# Reshaping a minibinder for PhnH

The target was PhnH, a subunit of alpha-D-ribose 1-methylphosphonate 5-triphosphate synthase from Thermodesulfobacteriota: MTSQALLHQEEITQHTVFRALLQATSRPGTLQRLPVAPQATPLFSLLDCLLDPEVSFSLAAPDLQLGDAIRQRWGAAECAVEAAGFFIAPQGRSYGQLERLSRGTPEYPDRGATVIYQVESFAPGGLTPLLSGPGIKDRLRVSIHGLDPAELPLLRLVNSEFPLGVDAILLSPGGELLCIPRSTEIGD

The starting design was a 64-residue minibinder: SRRKQWEQLKQFLTRIIQAIKEFRKASDDEFDEEIAYYYSEFSDDFGFFDLSDFTDFVEEFAFD

This is the structural model for those sequences.
């Protein structure tokens, strides 16, 4: 494959990943699927779309190998959770750290952190929150396996003062994508 | 990367929601002007994306 063909494929992949993210954020709770890029994981496909040298990240649990890979691949700065633009939780768990994330300001809501949870699946069962709010017709019950149950009340708390909040992206190993933005109400 | 587009999407969706909440307190003319402003700003910054996907978002939000 030529160098120009590789650059075109990368551009097409990033565009397709962003469209899936846009659809999932505009229609919270709906499942979207990331394209399977050769030699890439779904997490790295998402990060390739979102990370560059101007952003910061923090990992929910220490992981030197993952942290090094992210810094080497995209040049993003690893930092304390309070300063992170992206917070990555590979085991569906923030360990209570969601409360420490930046929630932005009314003038700059884009400065609120983006949380990326790796979860196990969206098959029926598991956690079954009832979602409502902008982009949801009426109400939508979703199923999530591999998210720590404590994360749902934490998301409610940090997003309780709209327009302040964080936006959550849930990603399965198969590349399924589900978003819970700050505007989404999480019920039982 | 699409980092700037992601930041703008977060801002756009937040501002649309803010505008709709203010619509429940303001006249239809003020609502139309606010929405037109944010659509214009979003469209300029997202020129390579199809915005038709947002029509459903705005309609469902405005009627819910």
């Amino acid at each position: 494959m030529t160098s120009q063909a590789l650059l075109h494929q990368e551009e097409i992949t990033q565009h397709t990943v962003f469209r899936a993210l846009l659809q999932a954020t505009s229609r919270p709770g709906t499942l979207q699927r990331l394209p399977v890029a050769p030699q890439a994981t779904p997490l790295f496909s998402l990060l390739d779309c979102l990370l560059d040298p101007e952003v910061s990240f923090s990992l929910a649990a220490p992981d030197l190998q993952l942290g090094d890979a992210i810094r080497q691949r995209w040049g993003a700065a690893e930092c304390a959770v309070e300063a992170a633009g992206f917070f990555i939780a590979p085991q569906g768990r923030s360990y209570g750290q969601l409360e420490r994330l930046s929630r932005g300001t009314p003038e700059y809501p884009d400065r609120g952190a983006t949380v990326i949870y790796q979860v196990e699946s969206f098959a029926p069962g598991g956690l079954t929150p009832l979602l409502s709010g902008p982009g949801i017709k009426d109400r939508l019950r979703v199923s999530i396996h591999g998210l720590d149950p404590a994360e749902l009340p934490l998301l409610r708390l940090v997003n309780s003062e709209f327009p302040l909040g964080v936006d959550a992206i849930l990603l399965s190993p198969g590349g399924e994508l589900l978003c819970i933005p700050r505007s989404t109400e999480i019920g039982d | 990367s699409r980092r700037k587009q992601w930041e703008q999407l977060k801002q756009f969706l937040t501002r649309i929601i803010q505008a709709i909440k203010e619509f429940r307190k303001a006249s239809d003319d003020e609502f139309d002007e606010e929405i037109a402003y944010y659509y214009s700003e979003f469209s300029d910054d997202f020129g390579f994306f199809d915005l038709s996907d947002f029509t459903d978002f705005v309609e469902e939000f405005a009627f819910d």

The site had a hydrophobic pocket lined by target Leu21, Leu50, Phe86 and Ile169, beside a helix presenting Phe18 and Leu22. Target loops added Arg27, Pro134 and Phe162. The binder engaged this surface mainly through its first and third helices.

All structures and outcomes here were computed, and none was measured. Each variant was made from, and compared with, the best design so far, called the baseline.

## The N-terminus and first helix

The first variant swapped binder Leu9 to Tyr and Gln11 to Arg. Leu9 had rested against target Phe18 and Leu22, while Gln11 only grazed target Asp110. The predicted effect was strongly negative, and the binder could no longer be placed reliably. A bulky ring with a polar tip may have fitted poorly against that greasy helix, though the arginine could also have been responsible.

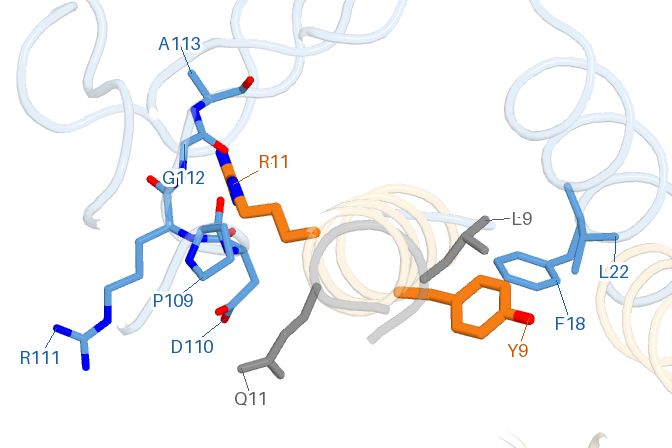
Binder Leu9 to Tyr and Gln11 to Arg near target Phe18, Leu22 and Asp110, with old side chains gray, new ones orange and target residues blue. The close-ups each come from a single predicted structure, whose polar contacts are dashed; some don't hold up in repeat predictions, and the text doesn't count them.

Next came binder Arg2 to Leu and Gln5 to Arg. Both old residues had touched target Phe18, and Arg2 also met target His15 and Cys49. The variant ranked about the same and was set aside. Leu2 kept those contacts, including a backbone hydrogen bond to Cys49, and added target Gln14, which lost its bond to binder Ser1. Arg5 stayed on Phe18. Backbone bonds need no particular side chain, which may explain the tolerance at position 2.

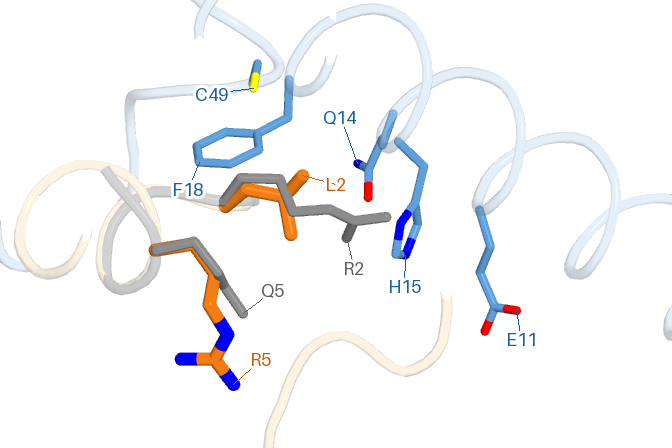
Binder Arg2 to Leu and Gln5 to Arg beside target Gln14, His15, Phe18 and Cys49.

Binder Arg2 to Met was paired with Lys10 to Ala. The lysine had hydrogen-bonded to target Thr114 and the backbones of Asp110 and Gly112, close to the like charge of target Arg182. Predicted affinity hardly moved, so the baseline stayed. Met2 behaved like the leucine, while Ala10 only brushed target Asp110 and Asp167. Relief from charge repulsion may have offset the lost bonds.

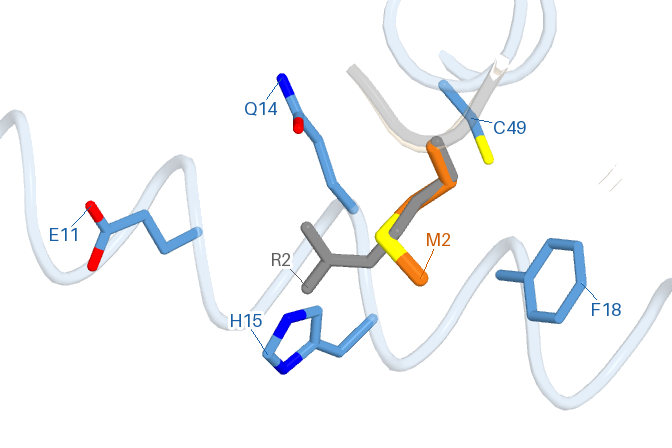
Binder Arg2 to Met beside target Gln14, His15, Phe18 and Cys49.

## Along the target's loops

Another variant changed binder Arg15 to Gly and Glu60 to Trp. Arg15 had bonded to the backbone of target Glu107; Glu60 had formed a salt bridge with target Arg27 and touched Lys137. The predicted effect was neutral, and neither swap was kept. Gly15 made no lasting contact, but Trp60 spread over target Arg27, Gly135, Ile136 and Lys137, perhaps compensating for the lost polar interactions. Binder Phe42 also replaced Phe54 against target Leu22.

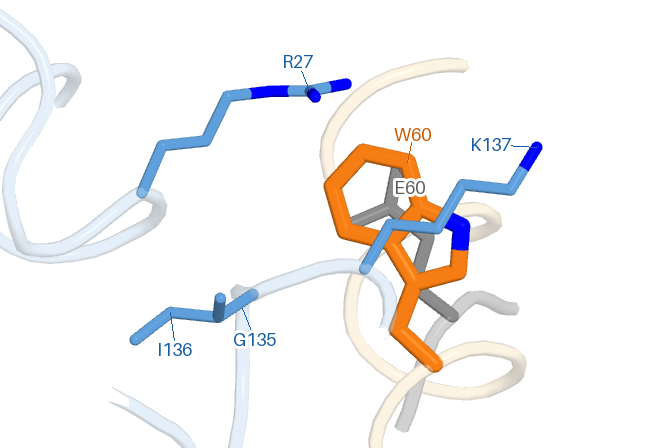
Binder Glu60 to Trp with target Arg27, Gly135, Ile136 and Lys137.

Binder Ile17 to Trp came with Asp64 to Gln. Ile17 had sat against target Pro134 and Phe162, and Asp64 had no stable partner. The modelled interface improved, making this the baseline. Trp17 kept both contacts and reached target Ser183, while Gln64 met target Lys137. Elsewhere, binder Phe46 gained a hydrogen bond to target Arg19 and binder Asp56 lost its salt bridge to target Arg27, among other shifts. A broad indole plausibly suited the proline and phenylalanine rings, but neither swap was tested alone.

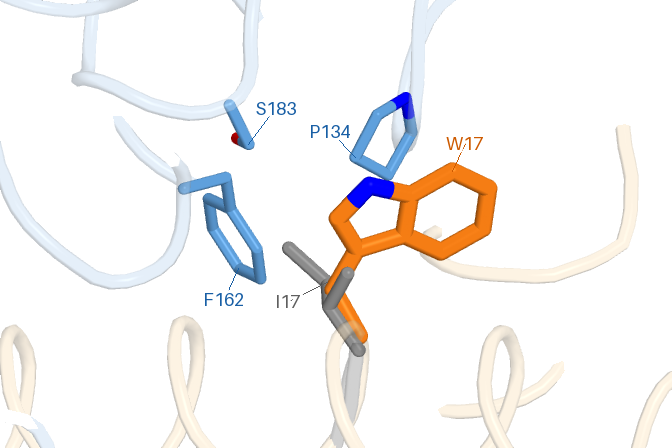
Binder Ile17 to Trp with target Pro134, Phe162 and Ser183.

## The third helix and the pocket

The next swaps were binder Gln5 to Asn, at a contact with target Phe18, and binder Phe57 to Leu, against target Leu22 and Ser26. This variant ranked far worse, with no dependable binding mode. Both side chains shrank, so either may have fallen short of its partners.

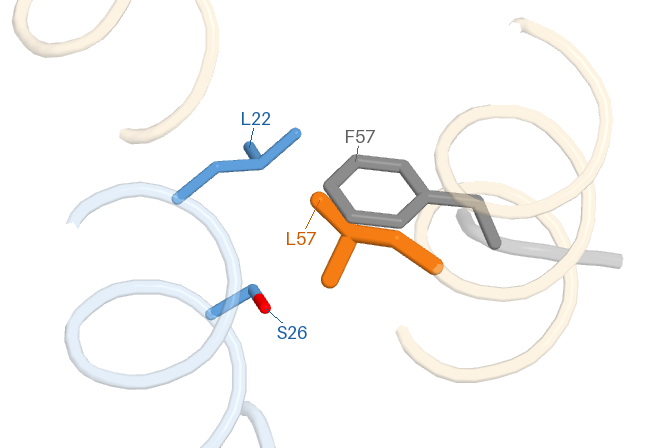
Binder Phe57 to Leu beside target Leu22 and Ser26.

Binder Glu60 to Ala was combined with Phe61 to Met. In this baseline, Glu60 only skimmed target Arg27 and Gly135. Phe61 lay against target Ser26 and Pro134, with a backbone bond to Gly135. Predicted affinity decreased sharply, and the binder's placement became uncertain. Losing a flat ring against proline may have hurt, although its effect could not be separated from losing the glutamate.

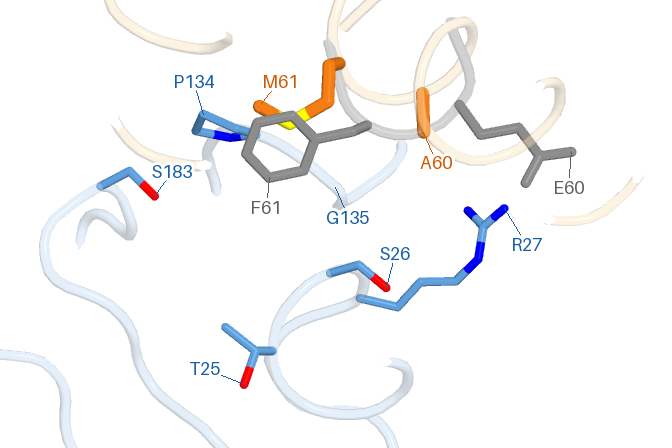
Binder Phe61 to Met and Glu60 to Ala near target Ser26, Arg27, Pro134 and Gly135.

Binder Trp6 to Met was tested alone. The tryptophan had occupied the target's hydrophobic pocket and hydrogen-bonded to target Thr114. The modelled interface deteriorated badly, leaving no trustworthy pose. Methionine is hydrophobic too, but smaller and without the indole NH, suggesting that this pocket needed shape or hydrogen bonding as well as grease.

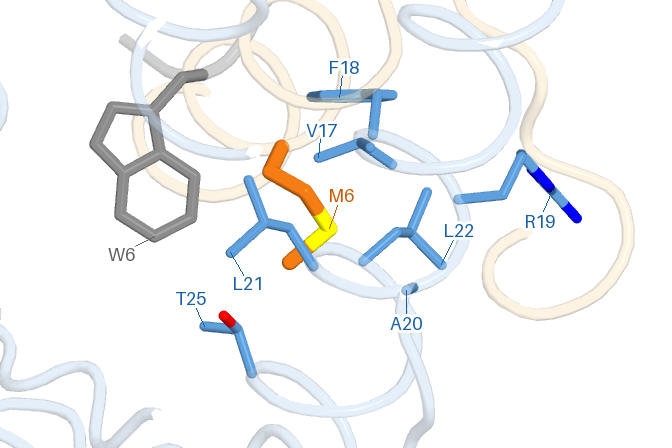
Binder Trp6 to Met near target Phe18, Leu21, Leu22 and Thr25.

Binder Phe57 to His changed the ring facing target Leu22 and Ser26. The predicted effect was heavily negative. No convincing complex emerged, possibly because the smaller, more polar ring was a poor partner for leucine.

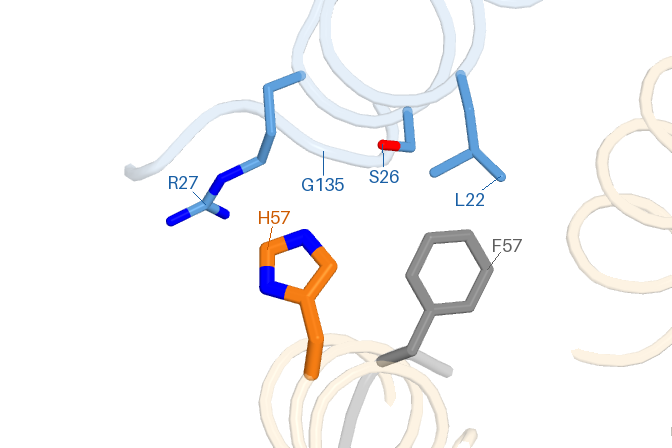
Binder Phe57 to His near target Leu22, Ser26, Arg27 and Gly135.

Binder Glu60 to Tyr revisited the light contact with target Arg27 and Gly135. It ranked much worse, and the prediction settled on no clear arrangement. Losing the negative charge near Arg27 might have mattered, yet tryptophan had been tolerated in an earlier background alongside another swap. The contacts did not explain the difference.

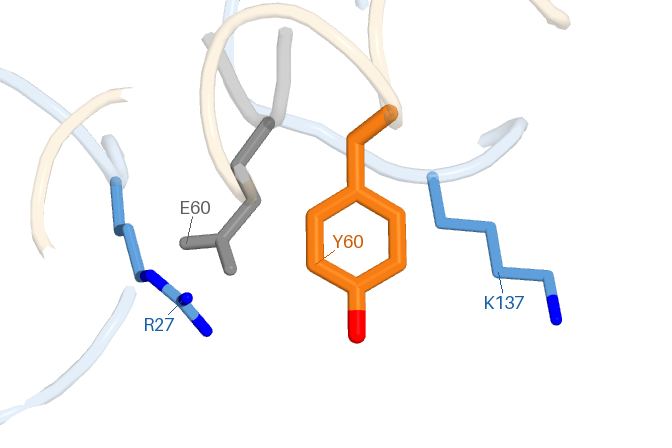
Binder Glu60 to Tyr with target Arg27 and Lys137.

## Contacts from the first and second helices

Binder Glu7 to Ser accompanied Trp17 to Phe. Glu7 had sat near the like charge of target Asp110, while Trp17 covered target Pro134, Phe162 and Ser183. A steep decrease in predicted affinity followed, without a reliable pose. Removing a repulsion would ordinarily help, so the smaller ring was the likelier cause, though this pair could not establish that.

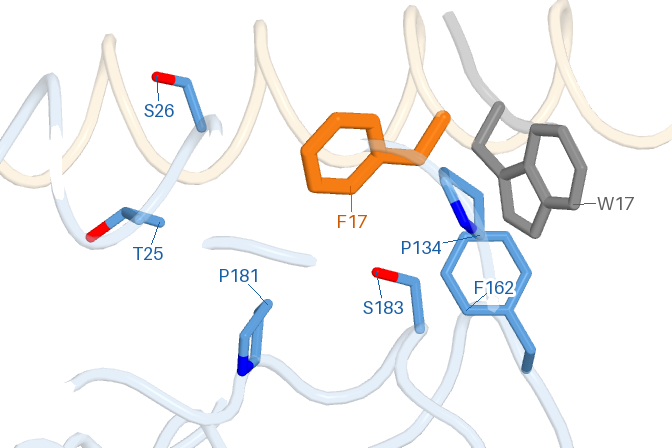
Binder Trp17 to Phe near target Pro134, Phe162 and Ser183.

On the second helix, binder Phe46 to Trp enlarged a ring touching target Phe18 and Leu22. The variant ranked better and became the baseline. Trp46 retained both contacts and the backbone hydrogen bond to target Arg19. Binder Trp6 now reached target Thr25, and binder Phe48 met target Leu22, so the larger ring may have helped the surrounding side chains settle.

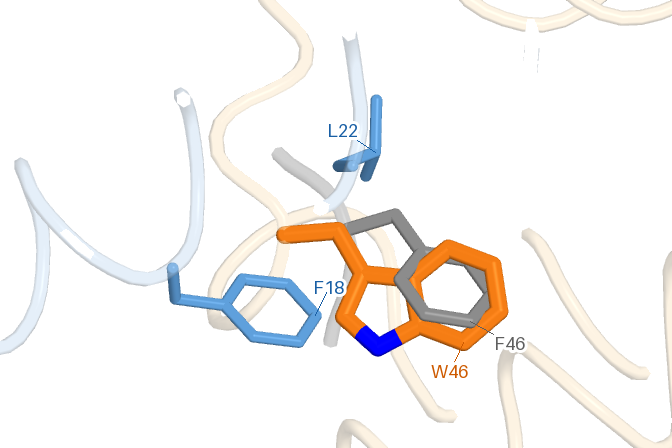
Binder Phe46 to Trp against target Phe18 and Leu22.

Binder Trp6 to Ile altered the pocket residue, while Thr14 to Val changed a neighbor of target Pro109, Phe162 and Pro163. Together they made the modelled interface deteriorate severely, and no pose could be trusted. Valine is close to threonine in size, so an underfilled pocket seemed the more probable cause, in keeping with the methionine result.

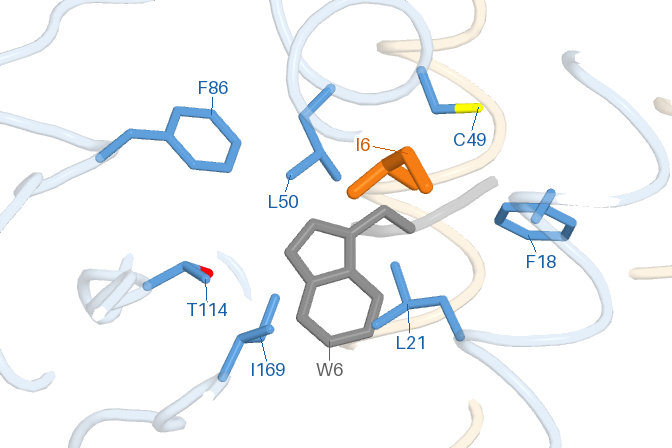
Binder Trp6 to Ile among target Leu21, Leu50, Phe86, Thr114 and Ile169.

## The rim of the interface

Binder Glu60 to Ala was then tried alone, on a baseline where the glutamate again formed a salt bridge with target Arg27. Predicted affinity decreased greatly. Ala60 scarcely reached target Arg27 and Gly135. Binder Ser1 also lost its bond to target Asp52, and binder Leu13 left target Ser26. Alanine offered neither glutamate's charge nor tryptophan's broad surface, which may have loosened the fit, although the tyrosine result showed that bulk was no guarantee.

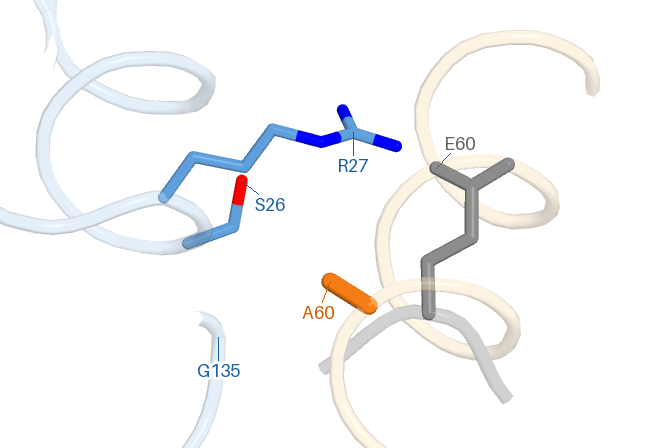
Binder Glu60 to Ala near target Ser26, Arg27 and Gly135.

Binder Lys4 to Ile and Phe49 to Tyr changed residues with no persistent target contact in the baseline. The predicted effect was positive, and both were kept. Neither new side chain engaged the target steadily, so the contacts left this gain unexplained.

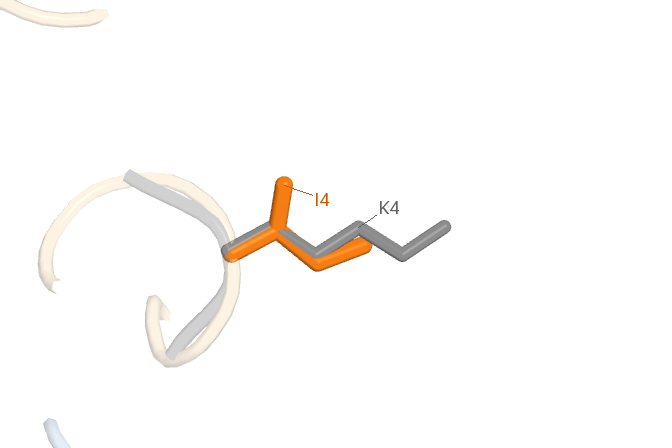
Binder Lys4 to Ile, with no target residue close enough to draw.

## What PhnH asked of a binder

The best design carried Lys4 to Ile, Ile17 to Trp, Phe46 to Trp, Phe49 to Tyr and Asp64 to Gln. It ranked far better than the start, with a confidently predicted interface.

Its sequence was: SRRIQWEQLKQFLTRIWQAIKEFRKASDDEFDEEIAYYYSEFSDDWGFYDLSDFTDFVEEFAFQ

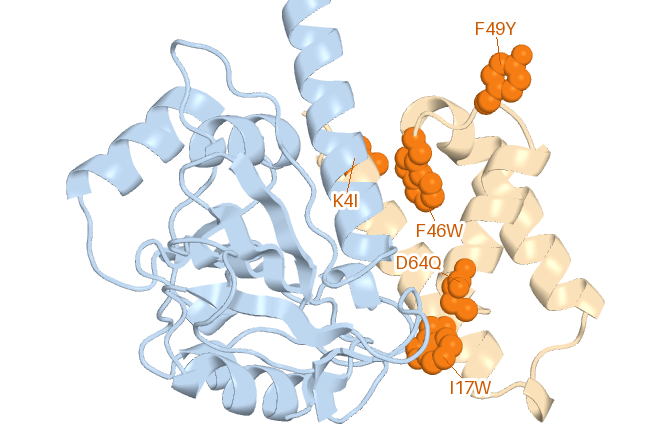
The final complex, with the target pale blue, the binder pale orange and side chains that differ from the start as orange spheres.

The predictions favored large aromatics on the target's hydrophobic patches. Binder Trp6 filled the pocket and bonded to target Thr114, and binder Trp46 covered target Phe18 and Leu22, with binder Phe57 also on Leu22. Support for binder Trp17 and Phe61 around target Pro134, and for binder Leu9 on the target helix, came only from paired swaps. At the rim, glutamate was the safest choice for binder position 60, opposite target Arg27.

Binder positions 2, 10 and 15 tolerated the swaps tried. The changes to avoid, by these predictions, were smaller side chains in place of Trp6, a polar ring in place of Phe57, and alanine or tyrosine in place of Glu60.